# Antibody Fv variants against a Campylobacter tetratricopeptide repeat protein

The target is a tetratricopeptide repeat protein from Campylobacter.

Target sequence: MQMNNLTKALIYESQGLTQDAVLLYKDILKADPNNKEALLGLKRLASAKKNYSDKLELFYSTDKNDIDKFKRWLVDI

Starting Fv, with heavy (H:) and light (L:) chains each numbered sequentially: VH: QITLKESGPTLVKPTQTLTLTCTFSGFSTDPDRLAISWIRQPPGKALEWLALIVGRDYTVNNPSLKSRLTVTKDTSKNQVVLTMTNMDPVDTATYYCARLAYNLYFAYWGQGTLVTVSS VL: DIQMTQSPSSLSTSVGDRVTITCRASQGISNDLAWYQQKPGKAPKLLIYEASRLASGVASRFSGSGSGTDFTFTISSLQPEDVATYFCQQVSLLPWTFGQGTKLEIK

Folding the sequences together gives this model.
């Protein structure tokens, strides 16, 4: 049995292994699209991008279209 | 330089609660980048992994100890705290805190603190 | 839980000898294995991770091999400072578990 993906993603993030952590968070969202811990993990890792401020506003929106735009943007990071 | 140091009582009576503190330094003060485990070693016996705290407040305890373990952190002091209830003489061990590196491996260890549980 | 069984439990050899210690997992763990050295009164020191990779600052006389369930730790030429207990650990499944250790002494 494999270690829980959330635990592994958090460990990799703690060591600066950003790309490995992103892949694991995306795998979590594939099985559970509304997983809060995985979305928050991707949000933390996305904040390292220089033009993220308007993308973060999409994340906090209650509008489904804005949330979908944010999720689409996460695929490209 | 990454360092860790365990502190707390060295003698505890049966049924009492043990509280140990791990103080760490030499890496990012970002609380979201913390990954610390507690590990113990009874005299002359194998190491036993107790618990992990990682990220903001995500914890995983060894199920063999049921709900006796609580791990918390105090980010303002660079500390992780282990609380272990209902201590018994079989819990006599050296207690270590350790930090993960190379992905999943314990690369940085404190010096350990011996906790003796006896009447 | 995954049980880690080491062999031998103790070993006494001469300086310059090749040392081999084995570790067996009760189920497959791929290459998710570490080797540690522990001297009396000290914390464990990570020597090998991912079954075969040397940790930073570790002497090249130490090596590891294996995958799946059977793993080997080797010291190519024993030095006096290598007197210690050596442990394996699996990192494939929580709870993480350790071998019982191999105590290495010099004749």

Every structure and every effect on binding described here comes from computation, not from an experiment.

## The nonpolar patch around target M3, L10 and I11

The first candidate, H:L104V, is predicted to leave the binder holding the target less tightly than the starting design does. H:L104, in CDR-H3, packs against target M3, I11 and Y12. The valine variant cannot be placed reliably, so its contacts are unknown. Valine is shorter and branches closer to the backbone, and it plausibly lacks the reach to cover this patch. Leucine stays.

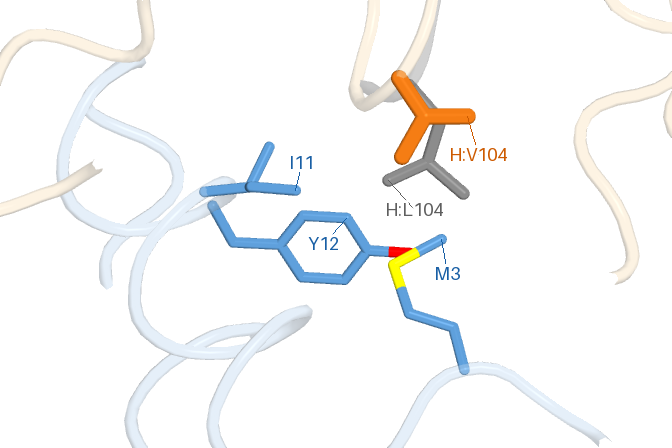
H:L104V beside target M3, I11 and Y12, with the old side chain in gray, the new one in orange and target residues in blue. Here and below, any dashes link polar atoms that lie close in one sampled model; the text goes by what most predictions agree on, which may be fewer bonds.

Under H:V54W, the interface is expected to become much weaker. H:V54, in CDR-H2, rests against L10 and I11 on a target helix. With tryptophan, no dependable structure of the complex emerges. The indole is largely nonpolar, so the likely difficulty is its bulk in a space that suits valine. The edit is dropped.

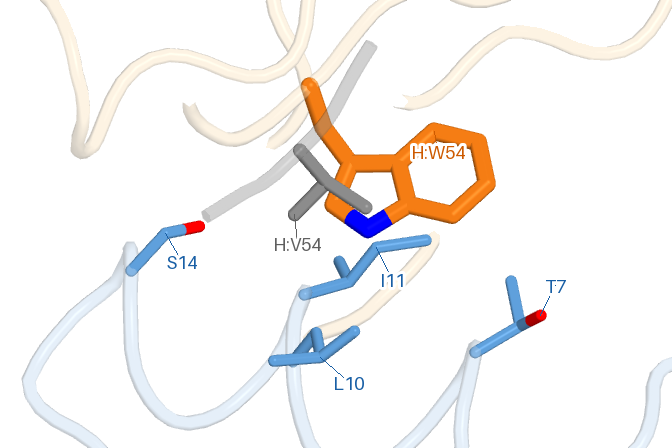
H:V54W with target T7, L10, I11 and S14.

If H:V54F were made, predicted binding would be severely compromised. The arrangement of this complex is also uncertain, so what replaces the valine's packing on target L10 and I11 is unknown. Phenylalanine is smaller than tryptophan and wholly nonpolar, which suggests that even a single ring is too large here. Valine is retained.

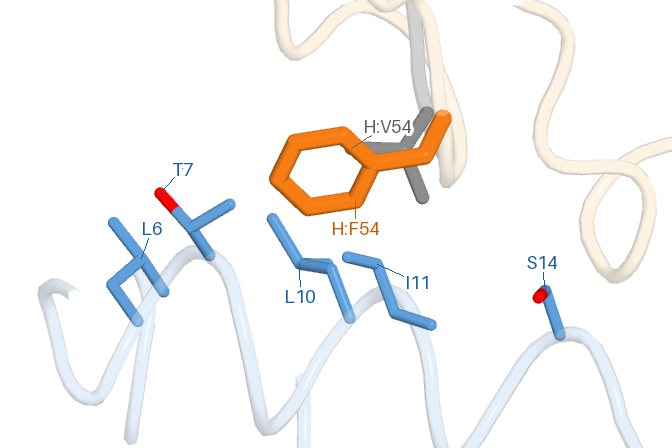
H:V54F laid onto the earlier design's pose, with target L6, T7, L10, I11 and S14.

If L:L94Y is applied, computed binding goes down. L:L94, in CDR-L3, lies against M3 in the target's N-terminal loop, a natural pairing of nonpolar side chains. The tyrosine candidate yields no trustworthy geometry, but a rigid ring with a polar tip may fit the methionine less well. The starting design remains the best design so far.

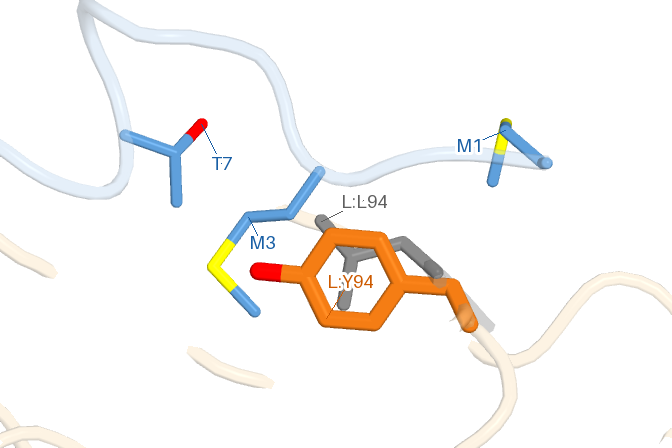
L:L94Y with target M1, M3 and T7.

## Target Q15 and the N-terminal loop

H:Y102H is predicted to leave the binder holding the target about as tightly. H:Y102, in CDR-H3, hydrogen-bonds to target Q15 through its backbone. Histidine only grazes Q15, while nearby H:L104 picks up packing against target K8. The loss and the gain may offset each other, or both may be minor. Tyrosine stays.

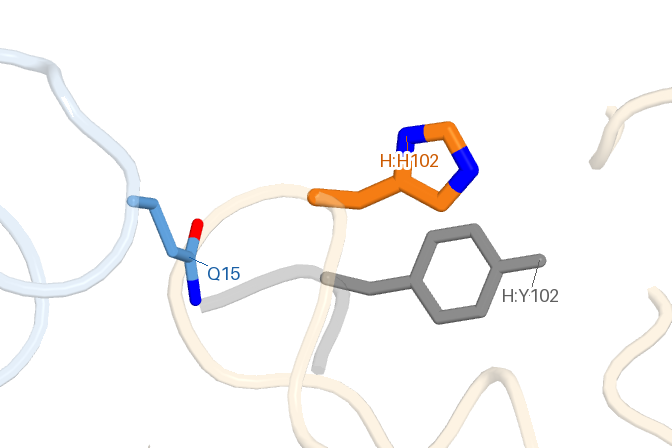
H:Y102H beside target Q15.

Under L:L93D, the modelled interface becomes stronger. The leucine, in CDR-L3, leans on target M1. Aspartate instead sits against Q2 and forms a hydrogen bond to the backbone of M3. Loops often leave backbone amides available to a partner, and a short carboxylate is a good acceptor, so this bond plausibly offers more than the leucine's packing does. L:L93D is carried forward in the best design so far.

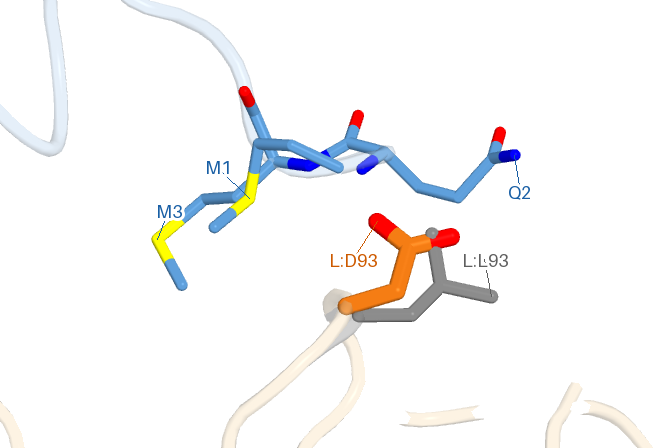
L:L93D with target M1, Q2 and M3.

## The helical surface from target L10 to D20

If H:V54D were made on that background, binding would be expected to suffer greatly. The valine covers target L10 and I11, whereas the aspartate variant has no well-defined placement. Aspartate is close to valine in size, so bulk is an unlikely cause. More probably, a carboxylate pays to shed its water against hydrocarbon side chains that offer nothing in return. The edit is set aside.

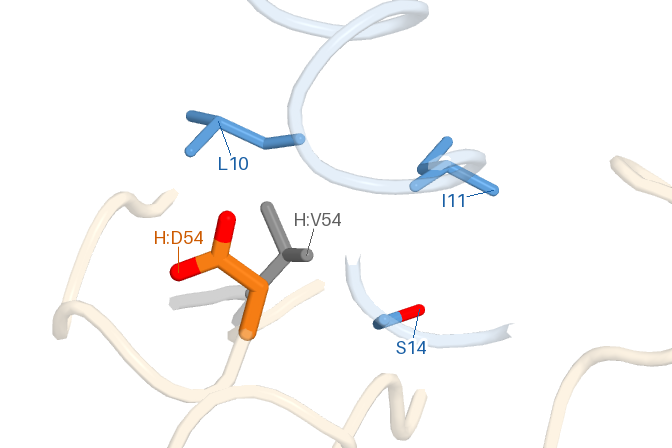
H:V54D laid onto the earlier design's pose, with target L10, I11 and S14.

With H:A35Y applied, predicted binding falls. H:A35, in CDR-H1, makes only glancing contact with target S14. The complex with tyrosine is too uncertain to read for contacts. One reasonable inference is that any gap beside S14 is too small for an aromatic ring. The best design so far keeps its alanine.

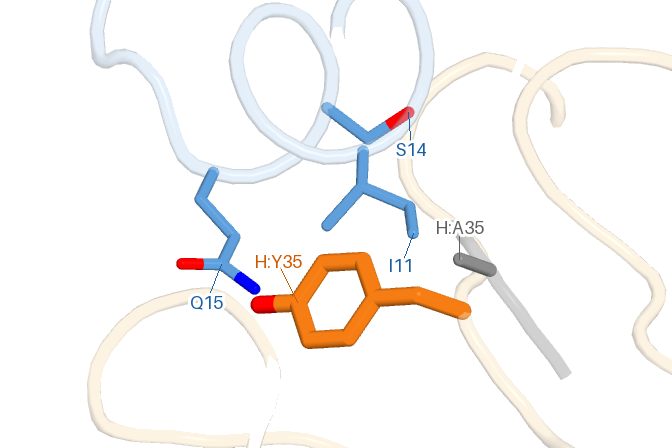
H:A35Y with target I11, S14 and Q15.

H:N103K is predicted to leave the binder gripping the target far more tightly. The asparagine, in CDR-H3, packs against target Y12 and makes a backbone hydrogen bond to Q15. Lysine preserves both, adds packing against L17 and forms a salt bridge with D20. Its build appears to suit the site, with a hydrocarbon stem to lie along Y12 and L17 and a positive tip to meet the carboxylate. The best design so far now carries H:N103K/L:L93D.

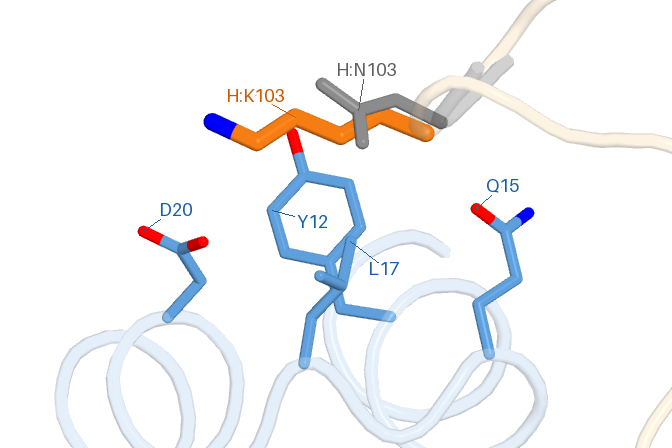
H:N103K with target Y12, Q15, L17 and D20.

## Heavy-chain positions at the margin of the interface

Under H:L34I, the computed interface becomes neither clearly stronger nor clearly weaker. This CDR-H1 residue only brushes target S14, whether it is leucine or isoleucine. Moving the branch point of a side chain with so little contact probably changes little that the target encounters. Leucine is kept.

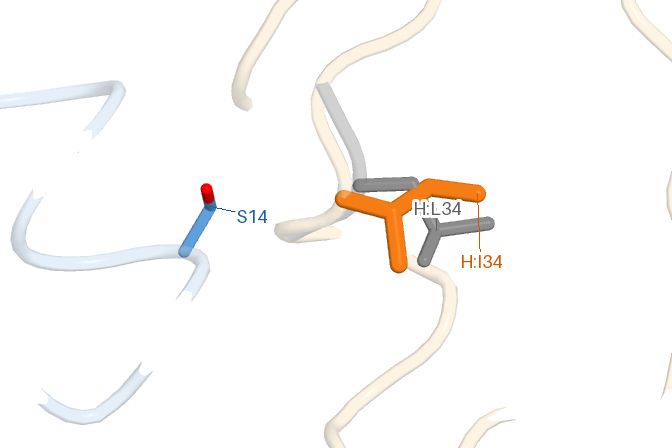
H:L34I near target S14.

If H:F106L were made, predicted binding would be essentially untouched. H:F106 belongs to CDR-H3, yet neither it nor the leucine replacing it keeps any consistent contact with the target. A residue can sit in a binding loop without taking part in the interface, and here the smaller nonpolar side chain seems to be tolerated. The edit is not carried forward.

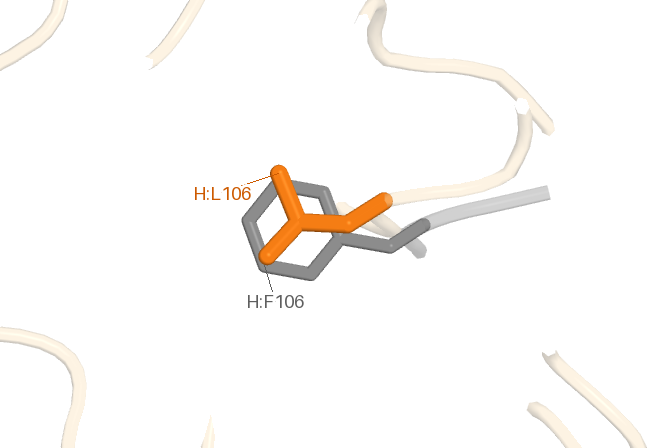
H:F106L, with no target residue close enough to be drawn.

## CDR-H2 and CDR-L3 against target T7 and M3

If H:V54H is applied, binding is expected to drop sharply. Where valine packs against target L10 and I11, histidine meets T7 and L10 and no longer engages I11. The effect spreads, as H:Y58 loses its packing against T7 and L:S92 loses its backbone-to-backbone hydrogen bond with target M3. A larger, more polar ring seems to shift how the target sits across both chains. Valine stays.

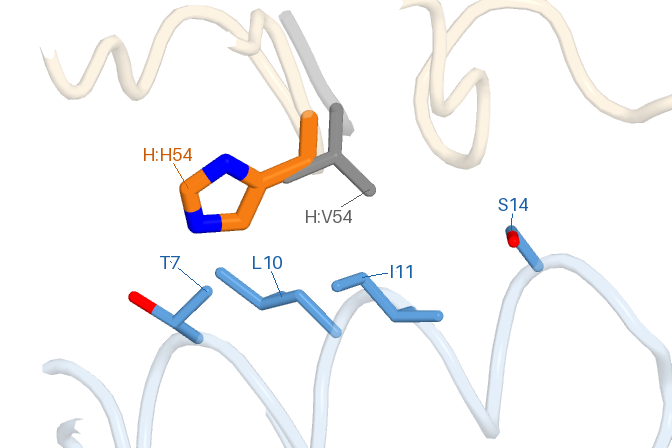
H:V54H with target T7, L10, I11 and S14.

H:V54F, now on the H:N103K/L:L93D background, is predicted to leave the binder attached less tightly. This time the contacts can be read, and the ring touches target T7 and L10 while giving up I11. H:Y58 loses both its packing and its hydrogen bond with T7, L:D93 loses its bond to the target M3 backbone, and H:R33 comes close to the similarly charged target R44.

The resemblance to the histidine candidate suggests that a ring here displaces the target whatever its polarity, costing contacts well beyond the edited residue. The edit is again dropped.

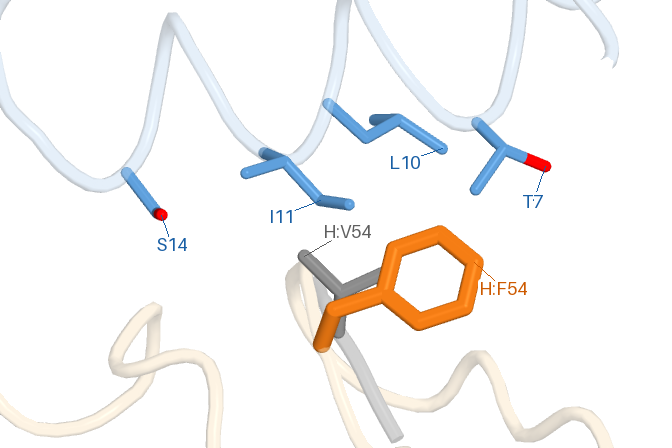
H:V54F with target T7, L10, I11 and S14.

Under L:S92A, the interface is expected to keep about the same strength. L:S92, in CDR-L3, shares a hydrogen bond with target M3 that runs from backbone to backbone, and alanine makes it too. The serine hydroxyl plays no part in that bond, which probably explains why removing it matters so little. Serine remains in the best design so far.

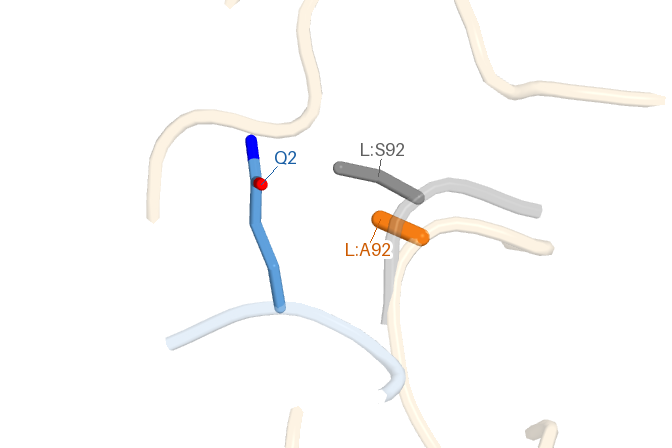
L:S92A near target Q2.

## The polar sites at target S14, Q15 and D20

If H:K103H were made, modelled binding would be compromised. Histidine retains the lysine's packing against target Y12 and L17 and its backbone hydrogen bond to Q15, but the salt bridge with D20 disappears. Being shorter and mostly uncharged near neutral pH, histidine is a poorer partner for that carboxylate. This points to the charge pair as an important part of the lysine's contribution, and lysine stays.

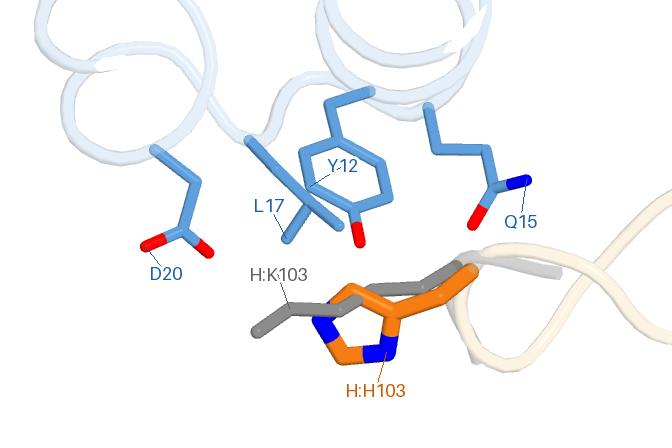
H:K103H with target Y12, Q15, L17 and D20.

With H:A35N applied, predicted binding goes up. Alanine scarcely reaches target S14, whereas asparagine packs against it and hydrogen-bonds to it. H:R99, in CDR-H3, also gains a hydrogen bond to the S14 backbone. Read alongside the tyrosine candidate, this suggests room for a modest polar side chain that can pair with the serine, though not for a large ring. H:A35N joins H:N103K/L:L93D in the best design so far.

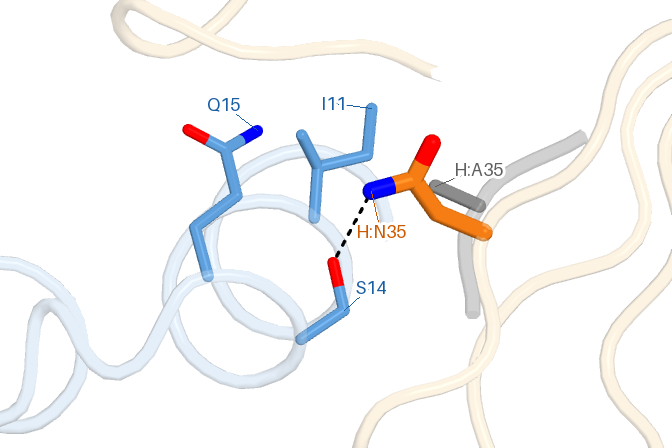
H:A35N with target I11, S14 and Q15.

H:Y102E is expected to leave the binder bound about as tightly as before. Glutamate makes the same backbone hydrogen bond to target Q15 as tyrosine does. Since tyrosine, histidine and glutamate all fare similarly despite their different shapes and charges, the side chain at this position seems to contribute little. Tyrosine is retained.

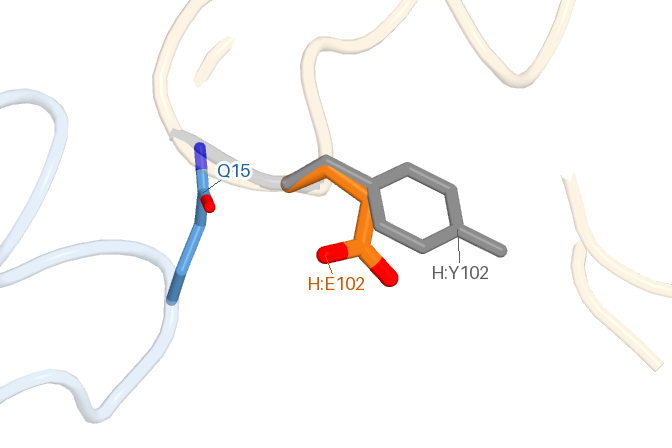
H:Y102E beside target Q15.

Under H:K103L, the interface is predicted to become weaker. Leucine still lies against target Y12 and L17 and keeps the backbone hydrogen bond to Q15, but it has no charge to offer D20. As with histidine, the packing survives while the salt bridge goes, supporting the inference that covering the nonpolar surface is not enough to match lysine. The edit is dropped.

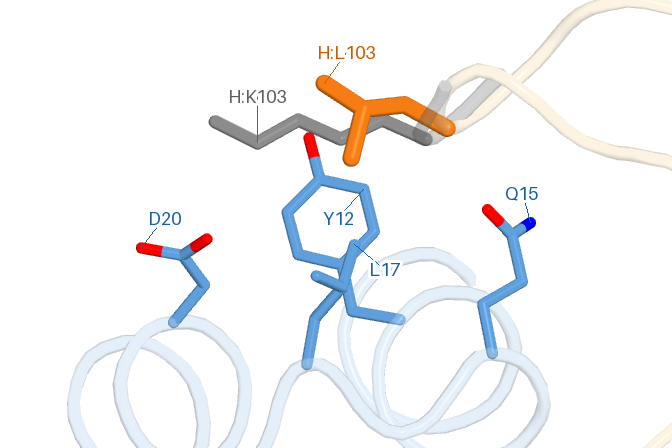
H:K103L with target Y12, Q15, L17 and D20.

## The whole interface

The best design overall carries H:A35N/H:N103K/L:L93D and is predicted to bind far better than the starting design, with a confidently modelled interface.

Final sequences: VH: QITLKESGPTLVKPTQTLTLTCTFSGFSTDPDRLNISWIRQPPGKALEWLALIVGRDYTVNNPSLKSRLTVTKDTSKNQVVLTMTNMDPVDTATYYCARLAYKLYFAYWGQGTLVTVSS VL: DIQMTQSPSSLSTSVGDRVTITCRASQGISNDLAWYQQKPGKAPKLLIYEASRLASGVASRFSGSGSGTDFTFTISSLQPEDVATYFCQQVSDLPWTFGQGTKLEIK

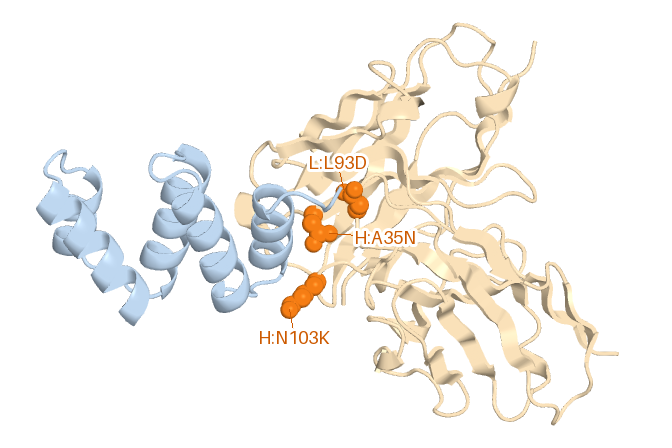
The whole final complex, with the target in pale blue, the binder in pale orange and the side chains that differ from the start as orange spheres.

The predictions favor a binder that fits closely over the nonpolar patch formed by target M3, L10, I11 and Y12. Compact valine is preferred at H:54, and leucine at both H:104 and L:94, over the replacements tried. H:L52, H:L100 and L:W96 also pack against I11, H:Y58 lies along target L6, T7 and L10, and H:D32 forms a salt bridge with target R44, although no edit tests these positions.

Around that patch, the predictions favor polar side chains that reach a specific partner. The largest computed gain comes from a long, positive residue at H:103, where lysine passes target Y12 and L17 to pair with D20. A small amide at H:35 suits target S14, and aspartate at L:93 suits the backbone of target M3. The edits tried at H:34, H:102, H:106 and L:92 make little predicted difference, consistent with contacts that are marginal, absent or made through the backbone.

Above all, the predictions favor keeping rings and negative charge away from H:54. They also argue against tyrosine at H:35 or L:94, shortening H:L104 to valine, and giving up the positive charge that faces target D20.